# Reading an antibody interface on a flavin reductase

A proline stands out at this site: it sits in a target loop and is touched by both chains of the starting antibody Fv. The target is a flavin reductase from Micromonospora, possibly just one domain of it.

Target: MIARPRPHLPMRPAWLCRNCAAPWPCGPAQLALAAEFYGHSIALAFYLAASMQEAIDDAYGLGLCPDLPALHARFLGWLSLARRSHR

Starting design: VH: QVHLVQSGSELKKPGASVKVSCKASGYIFTDLAIKWVRQAPGQGLEWMGWIRTYDGEPAYAQGFTGRFVFSLDTSVDTAFLEISSLKTEDTGIYYCATSEPDDDDDDDDFFYYKDVWGRGTLVTVSS VL: QSVLTQPPSASGTPGQSVNISCSGSSSINGRATIYWYQQLPGTAPKLLIYRNDKRPSGVPDRFSGSKSDTSASLAISGLRSEDEADYYCATLNGDMTRLLFGGGTKLTVL

Here is the predicted structure of the unmutated complex.
Amino acid sequence: MIARPRPHLPMRPAWLCRNCAAPWPCGPAQLALAAEFYGHSIALAFYLAASMQEAIDDAYGLGLCPDLPALHARFLGWLSLARRSHR
Amino acid sequence: QVHLVQSGSELKKPGASVKVSCKASGYIFTDLAIKWVRQAPGQGLEWMGWIRTYDGEPAYAQGFTGRFVFSLDTSVDTAFLEISSLKTEDTGIYYCATSEPDDDDDDDDFFYYKDVWGRGTLVTVSS
Amino acid sequence: QSVLTQPPSASGTPGQSVNISCSGSSSINGRATIYWYQQLPGTAPKLLIYRNDKRPSGVPDRFSGSKSDTSASLAISGLRSEDEADYYCATLNGDMTRLLFGGGTKLTVL
Repeated sequence: MIARPRPHLPMRPAWLCRNCAAPWPCGPAQLALAAEFYGHSIALAFYLAASMQEAIDDAYGLGLCPDLPALHARFLGWLSLARRSHR
Repeated sequence: QVHLVQSGSELKKPGASVKVSCKASGYIFTDLAIKWVRQAPGQGLEWMGWIRTYDGEPAYAQGFTGRFVFSLDTSVDTAFLEISSLKTEDTGIYYCATSEPDDDDDDDDFFYYKDVWGRGTLVTVSS
Repeated sequence: QSVLTQPPSASGTPGQSVNISCSGSSSINGRATIYWYQQLPGTAPKLLIYRNDKRPSGVPDRFSGSKSDTSASLAISGLRSEDEADYYCATLNGDMTRLLFGGGTKLTVL
């Protein structure tokens, strides 16, 4: 059975997940990042903010007018939801 | 191979509800998001949003944040679109779609995965 | 509202070439990355062109896409009766999570 699955990493410049084709960070990517950065939530937030800045730059390169509030919600909004899930 | 089978046509009156199903096969259901697209009669395609099948988190496009609900039943690999308080302007064909990741030659050139679409479900709302 | 404008119709005779245009209507300065979809009567849409000018496998080379500073174009050479369909251009939305479709062009083959 048994293709090696592609990792849940972004495919630039559209930032779709290479494995599941969902907008990155996809669900599995969010879980992996939460595990990797366990106990280091500020570092995770910085990592995702840097990723969001790269996505903004990529959007300009694609000729788009980036929707900054929506991109913020996409890249960083799940962090608030993850904290609520732990309550 | 990825395959999506949608439920049959629906005839409804204004104010009723409808639930369209989209059964997936040929892949691990929780690996790929399900997208929903509406096509009103004689009109173009309108992207409604998507649902992440891994955890059931929906995202709705502008204009679809009220009466439209995406949901899943992962026990039968099925996605659902429910439309409540139906209006005559909801008449149209509703498609589900998913993307099959391109495999080995997609590194720097891929901007969008190849879509697999269901055949569409006609919803007719008339008094 | 549509970010992309297409002519509502186009026509040609078998063997001719036709072009279908697609242009941004507001904040798009012609640099937007464009996808093209074909929808045959009674069927689901099919991806025809991605990244402005690339064809997925299985799409005949008589379909080609091009892009200028101000618009994108789908060219169909050697027109056949089975090319009678609706054609949509699309671009990514501002948060790059979905496609925004143009209004579509109905191609008639006479």

Numbering runs sequentially along each chain. All structures and outcomes here are computed, with nothing measured by experiment.

That proline, target P23, meets heavy W50 and light T97. The heavy chain also covers target C20 and C26, while the light chain reaches from target L62 to R74. Each mutant is compared with the template, the best design so far.

## 1. Light T33G + N93Q

What happens if CDR-L1 loses a side chain and CDR-L3 gains a longer amide?

Result: The mutant ranks far worse. Light T33 has a backbone hydrogen bond with target L62, and light N93 grazes target L64. Glycine could keep that bond but may loosen the loop. No reliable pose emerges to test this.

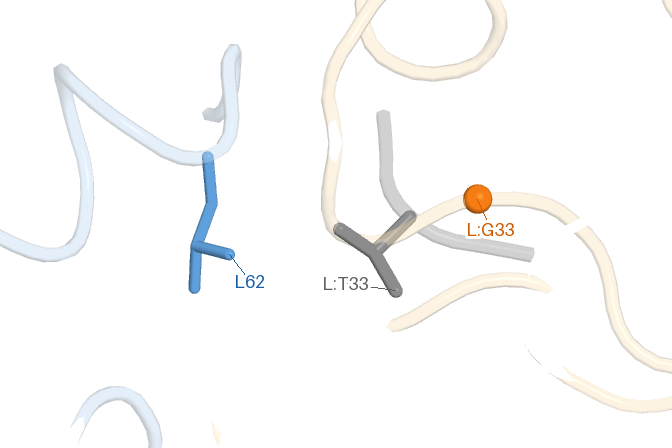
Light T33G beside target L62, with the old side chain gray, the new orange and the target's residues blue. Only one of the repeated predictions is pictured each time, with dashes for its possible hydrogen bonds; the text counts only contacts that most of the models share.

## 2. Heavy W50L + P101N

How do leucine in CDR-H2 and asparagine in CDR-H3 fare?

Result: They rank far worse, with no dependable pose. Heavy W50 lies against target P23, and heavy P101 against target N19. Aromatic rings suit proline, so losing the tryptophan is a plausible cost.

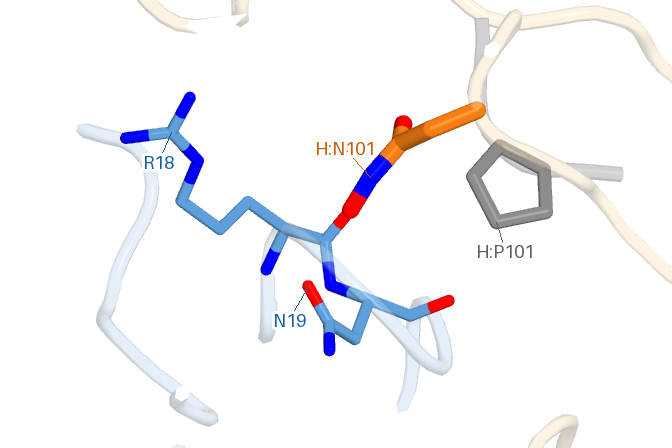
Heavy P101N with target R18 and N19.

## 3. Heavy R52H + P101L

What about histidine in CDR-H2, with leucine replacing that same proline?

Result: This pair ranks better and becomes the template. Heavy H52 keeps arginine's contact with target C26 but drops target G27. Heavy L101 leaves target N19 and only brushes M11 and R18. These thinner contacts do not explain the gain.

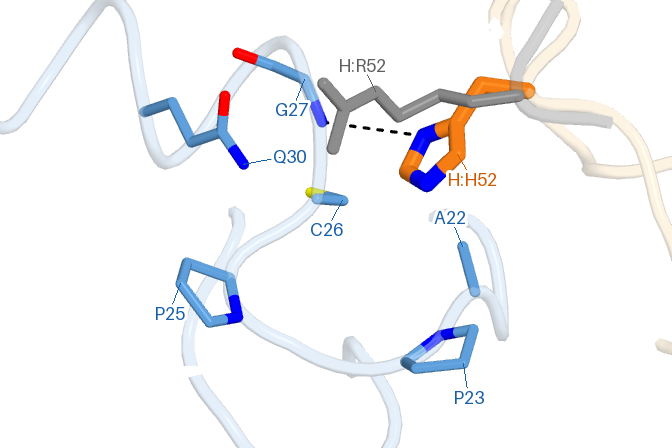
Heavy R52H with target A22, P23, C26 and G27.

## 4. Heavy H52N + light T33L

Does it help to shrink the histidine and make the threonine hydrophobic?

Result: The ranking is far worse, and the pose uncertain. Heavy H52 rests on target C26. In this template, light T33 packs against target L62 and bonds to its backbone through both main chain and side chain. Leucine has no hydroxyl for that job.

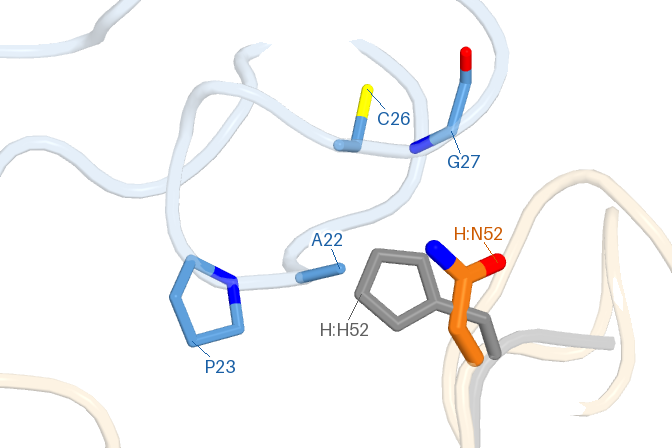
Heavy H52N, laid onto the template's pose, with target A22, P23, C26 and G27.

## 5. Heavy H52M + light G94H

Suppose CDR-H2 takes methionine and CDR-L3 takes histidine?

Result: The mutant ranks far worse and cannot be placed reliably. Heavy H52 touches target C26, while light G94 makes a backbone hydrogen bond with target D67. A ring might crowd this close approach, though either swap could be responsible.

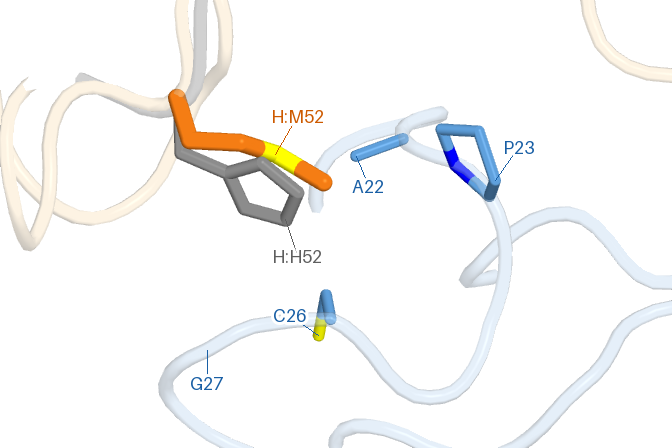
Heavy H52M with target A22, P23, C26 and G27.

## 6. Heavy H52Y + light D95T

How does a larger ring do alongside threonine in CDR-L3?

Result: Together they rank far worse, with no trustworthy pose. Besides altering the contact with target C26, this replaces light D95, which lies against target A70 and L71 and bonds to R74 through its backbone. Its negative charge may suit that arginine.

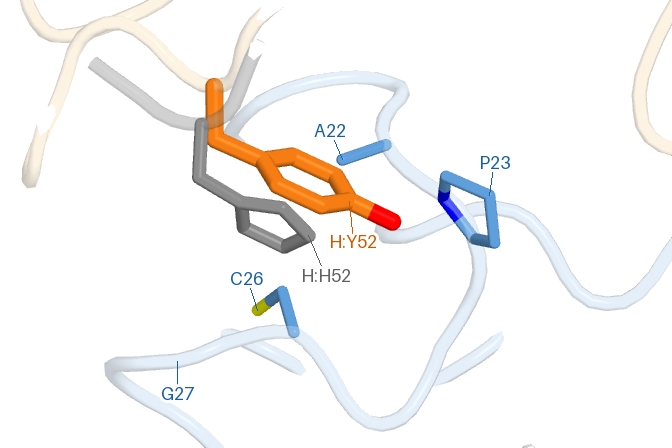
Heavy H52Y with target A22, P23, C26 and G27.

## 7. Light D95V + T97N

What if CDR-L3 trades an acid for valine and a hydroxyl for an amide?

Result: This ranks far worse. Light D95 and T97 both meet target R74, and the threonine also touches target P23. Disturbing both may unseat the loop, but the mutant's placement is too doubtful to tell.

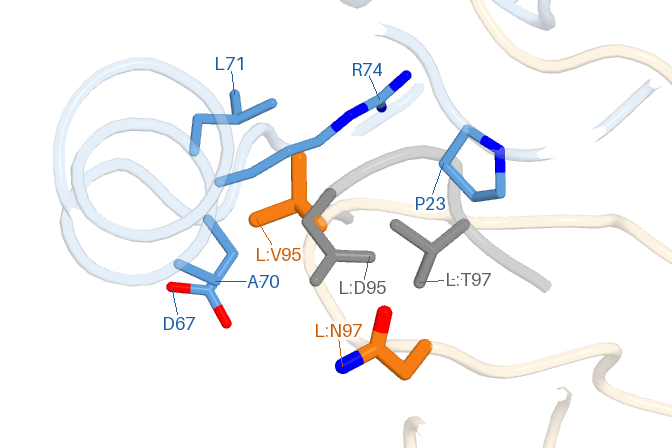
Light D95V + T97N, laid onto the template's pose, with target P23, A70, L71 and R74.

## 8. Light R51K + L92V

What do conservative swaps in CDR-L2 and CDR-L3 bring?

Result: They rank far worse and yield no reliable pose. Light R51 has no steady contact here, whereas light L92 packs against target L64. The shorter valine may fail to reach that hydrophobic partner.

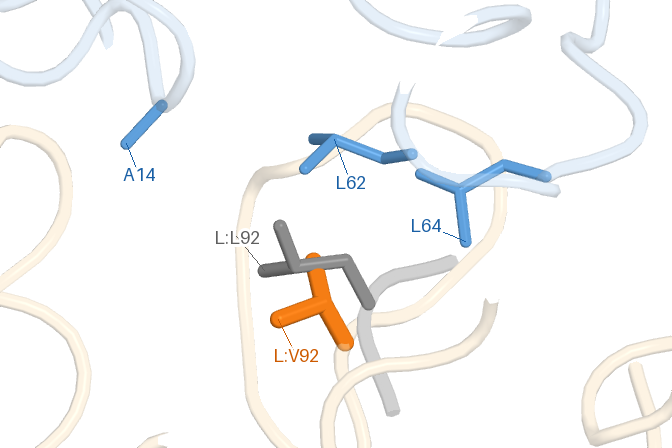
Light L92V with target A14, L62 and L64.

## 9. Light G94N + D95S

How do neighboring polar swaps in CDR-L3 compare?

Result: The mutant ranks far worse. Light N94 keeps the bond with target D67 and adds packing and a hydrogen bond at target C65. Light S95 keeps its backbone bond to target R74 but loses A70 and L71, and light T97 slips off R74. Losses along this helix seem to outweigh the new contacts.

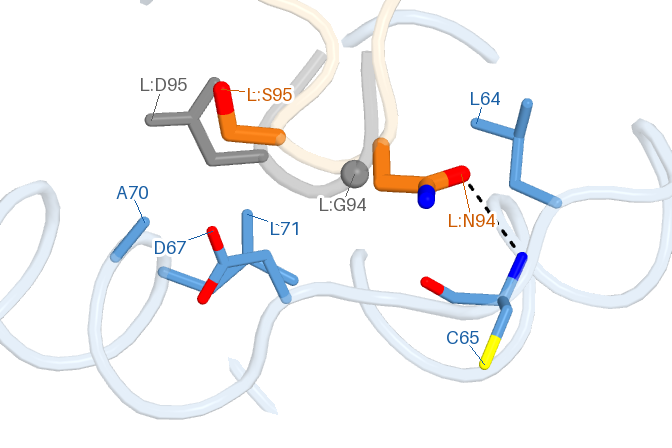
Light G94N + D95S with target C65, D67, A70 and L71.

## 10. Heavy A33Y + light G94V

What follows from enlarging small residues in CDR-H1 and CDR-L3?

Result: A far worse ranking follows, with the pose unresolved. Heavy A33 packs on target A22 and shares a backbone bond with target C20, much as light G94 does with target D67. Bulk could push either pair of backbones apart.

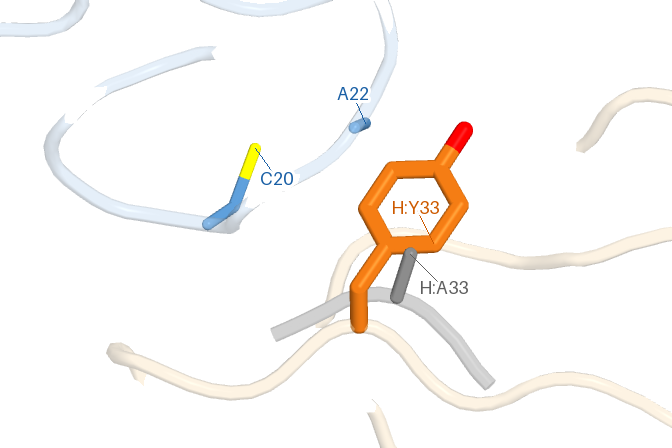
Heavy A33Y with target C20 and A22.

## 11. Light A32L + G94F

Does more hydrophobic surface in CDR-L1 and CDR-L3 help?

Result: It ranks far worse, without a credible pose. Light A32 only skims target L62 and G63, so leucine might fill space there. Phenylalanine, however, may obstruct the backbone bond between light G94 and target D67.

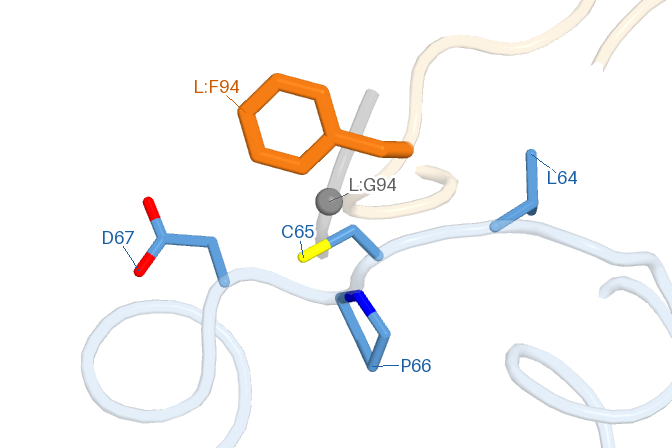
Light G94F with target L64, C65, P66 and D67.

## 12. Light G94L + T97M

What about flexible hydrophobic side chains in CDR-L3?

Result: These rank far worse, and the placement is unreliable. The swaps alter the residues holding target D67, P23 and R74. Every replacement of light G94 so far has fared badly, though always with a second swap.

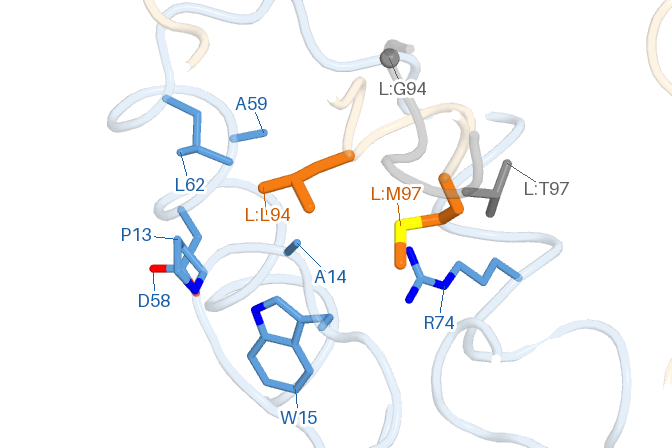
Light G94L + T97M, laid onto the template's pose, with target W15, A59, L62 and R74.

## 13. Heavy Y54V + light R98E

What if CDR-H2 loses a ring and CDR-L3 reverses a charge?

Result: The pair ranks far worse, with no settled pose. Heavy Y54 lies against target P28, which valine would probably cover less well. Light R98 has no steady contact, so any effect there is likely indirect.

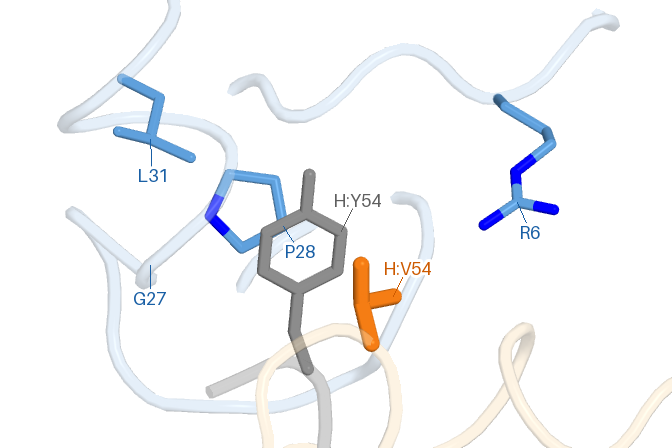
Heavy Y54V with target G27, P28 and L31.

## 14. Heavy H52E + E57K

How does CDR-H2 respond when its acid moves and a lysine arrives?

Result: The mutant ranks far better and is the new template. Heavy E52 keeps target C26, adds packing on A22 and hydrogen-bonds to the backbone of G27. A carboxylate suits the exposed backbone NH at the start of a helix, which may explain the gain. Heavy position 57 has no steady contact before or after, but its contribution cannot be separated.

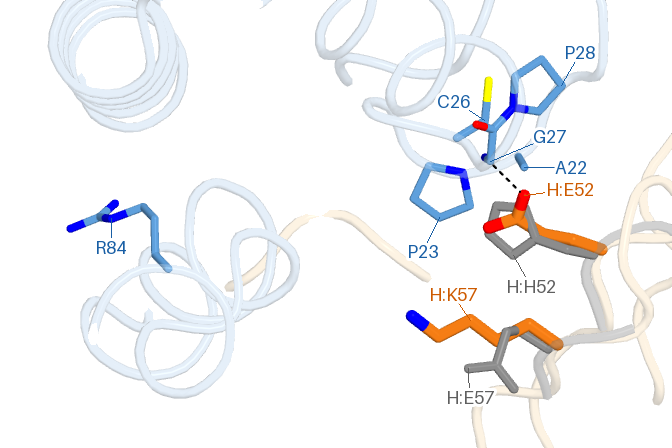
Heavy H52E + E57K with target A22, C26, G27 and R84.

## 15. Heavy D31E + L32N

What do a longer acid and a polar neighbor do in CDR-H1?

Result: They rank worse. In the template, heavy D31 and L32 both pack on target R4, and the leucine also covers target C20. Their replacements only graze target N19 and C20, suggesting that the lost packing matters.

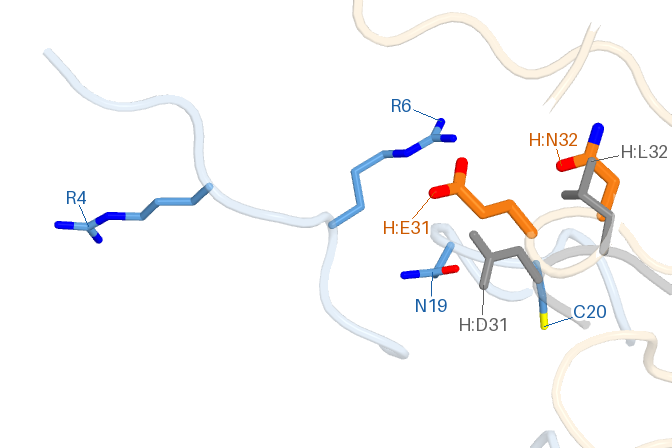
Heavy D31E + L32N with target R4, N19 and C20.

## 16. Heavy A33G + D108N

What comes of removing a methyl in CDR-H1 and a charge in CDR-H3?

Result: This mutant ranks worse. Heavy G33 loses alanine's hold on target C20 and A22, while heavy position 108 still just brushes target M11. Light N29 also loses its bond to target G63, and light L92 its packing on target L64, hinting at a wider shift.

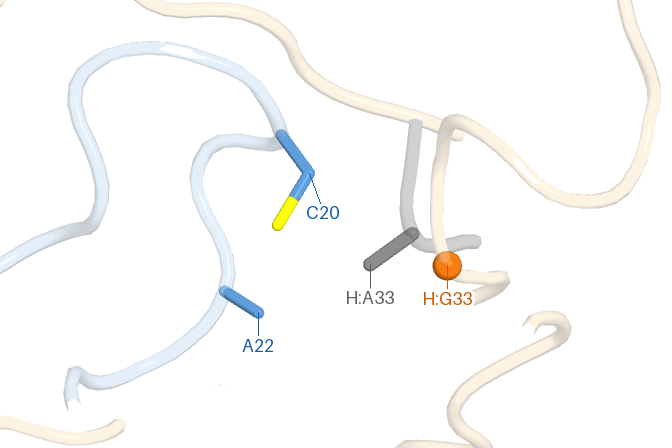
Heavy A33G with target C20 and A22.

## 17. Heavy D115A + light I28N

What happens with alanine in CDR-H3 and asparagine in CDR-L1?

Result: The pair ranks better and is carried forward. Light N28 packs on target C65, where isoleucine had no steady contact, although light N29 loses its bond to target G63. Heavy position 115 makes no steady contact either way. The new packing may help, but neither swap is tested alone.

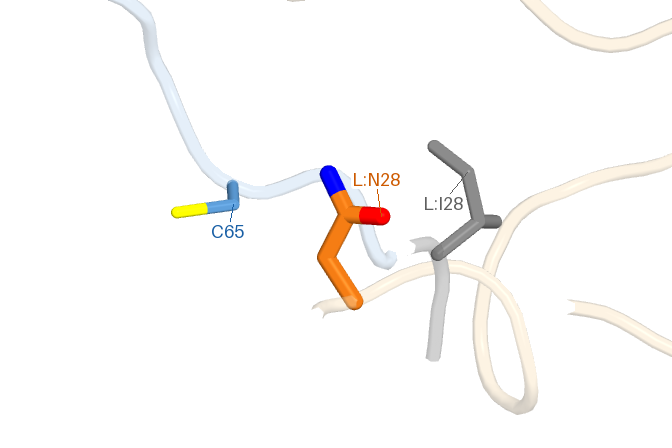
Light I28N with target C65.

## What this target wants

The best design carries heavy R52E + E57K + P101L + D115A and light I28N. It ranks far better than the start, and its interface is predicted with confidence.

Final design: VH: QVHLVQSGSELKKPGASVKVSCKASGYIFTDLAIKWVRQAPGQGLEWMGWIETYDGKPAYAQGFTGRFVFSLDTSVDTAFLEISSLKTEDTGIYYCATSELDDDDDDDDFFYYKAVWGRGTLVTVSS VL: QSVLTQPPSASGTPGQSVNISCSGSSSNNGRATIYWYQQLPGTAPKLLIYRNDKRPSGVPDRFSGSKSDTSASLAISGLRSEDEADYYCATLNGDMTRLLFGGGTKLTVL

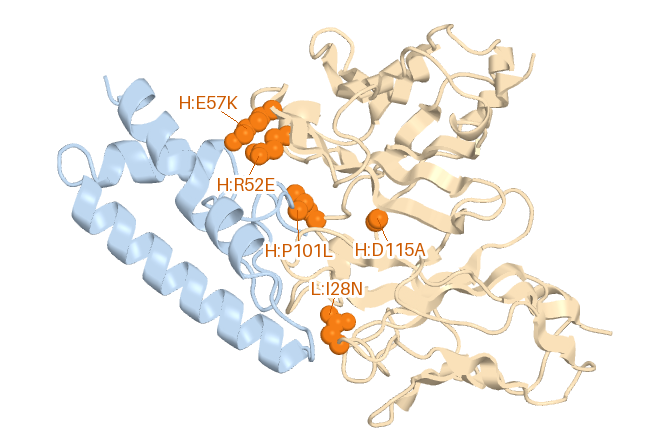
The whole final complex, with the target pale blue, the binder pale orange and side chains that differ from the start as orange spheres.

Because the swaps come in pairs, preferences at single positions are inferences. On the heavy chain, the predictions favor glutamate at 52 beside the backbone of target G27, and aromatic W50 and Y54 against target P23 and P28. Hydrophobic L32 and small A33 cover target C20 and A22, while heavy F111 and Y112 lie on target M11, L16 and A21.

On the light chain, they favor T33 with its hydroxyl at target L62, N28 at target C65, and hydrophobic L92 and M96 around target L64. Light G94, D95 and T97 hold the stretch from target D67 to R74.

The predictions argue against enlarging light G94, replacing light D95 or T97, trimming the aromatic rings, or moving heavy A33 to either glycine or tyrosine. A new contact appears to be worth little if it costs the existing packing along the target's helix.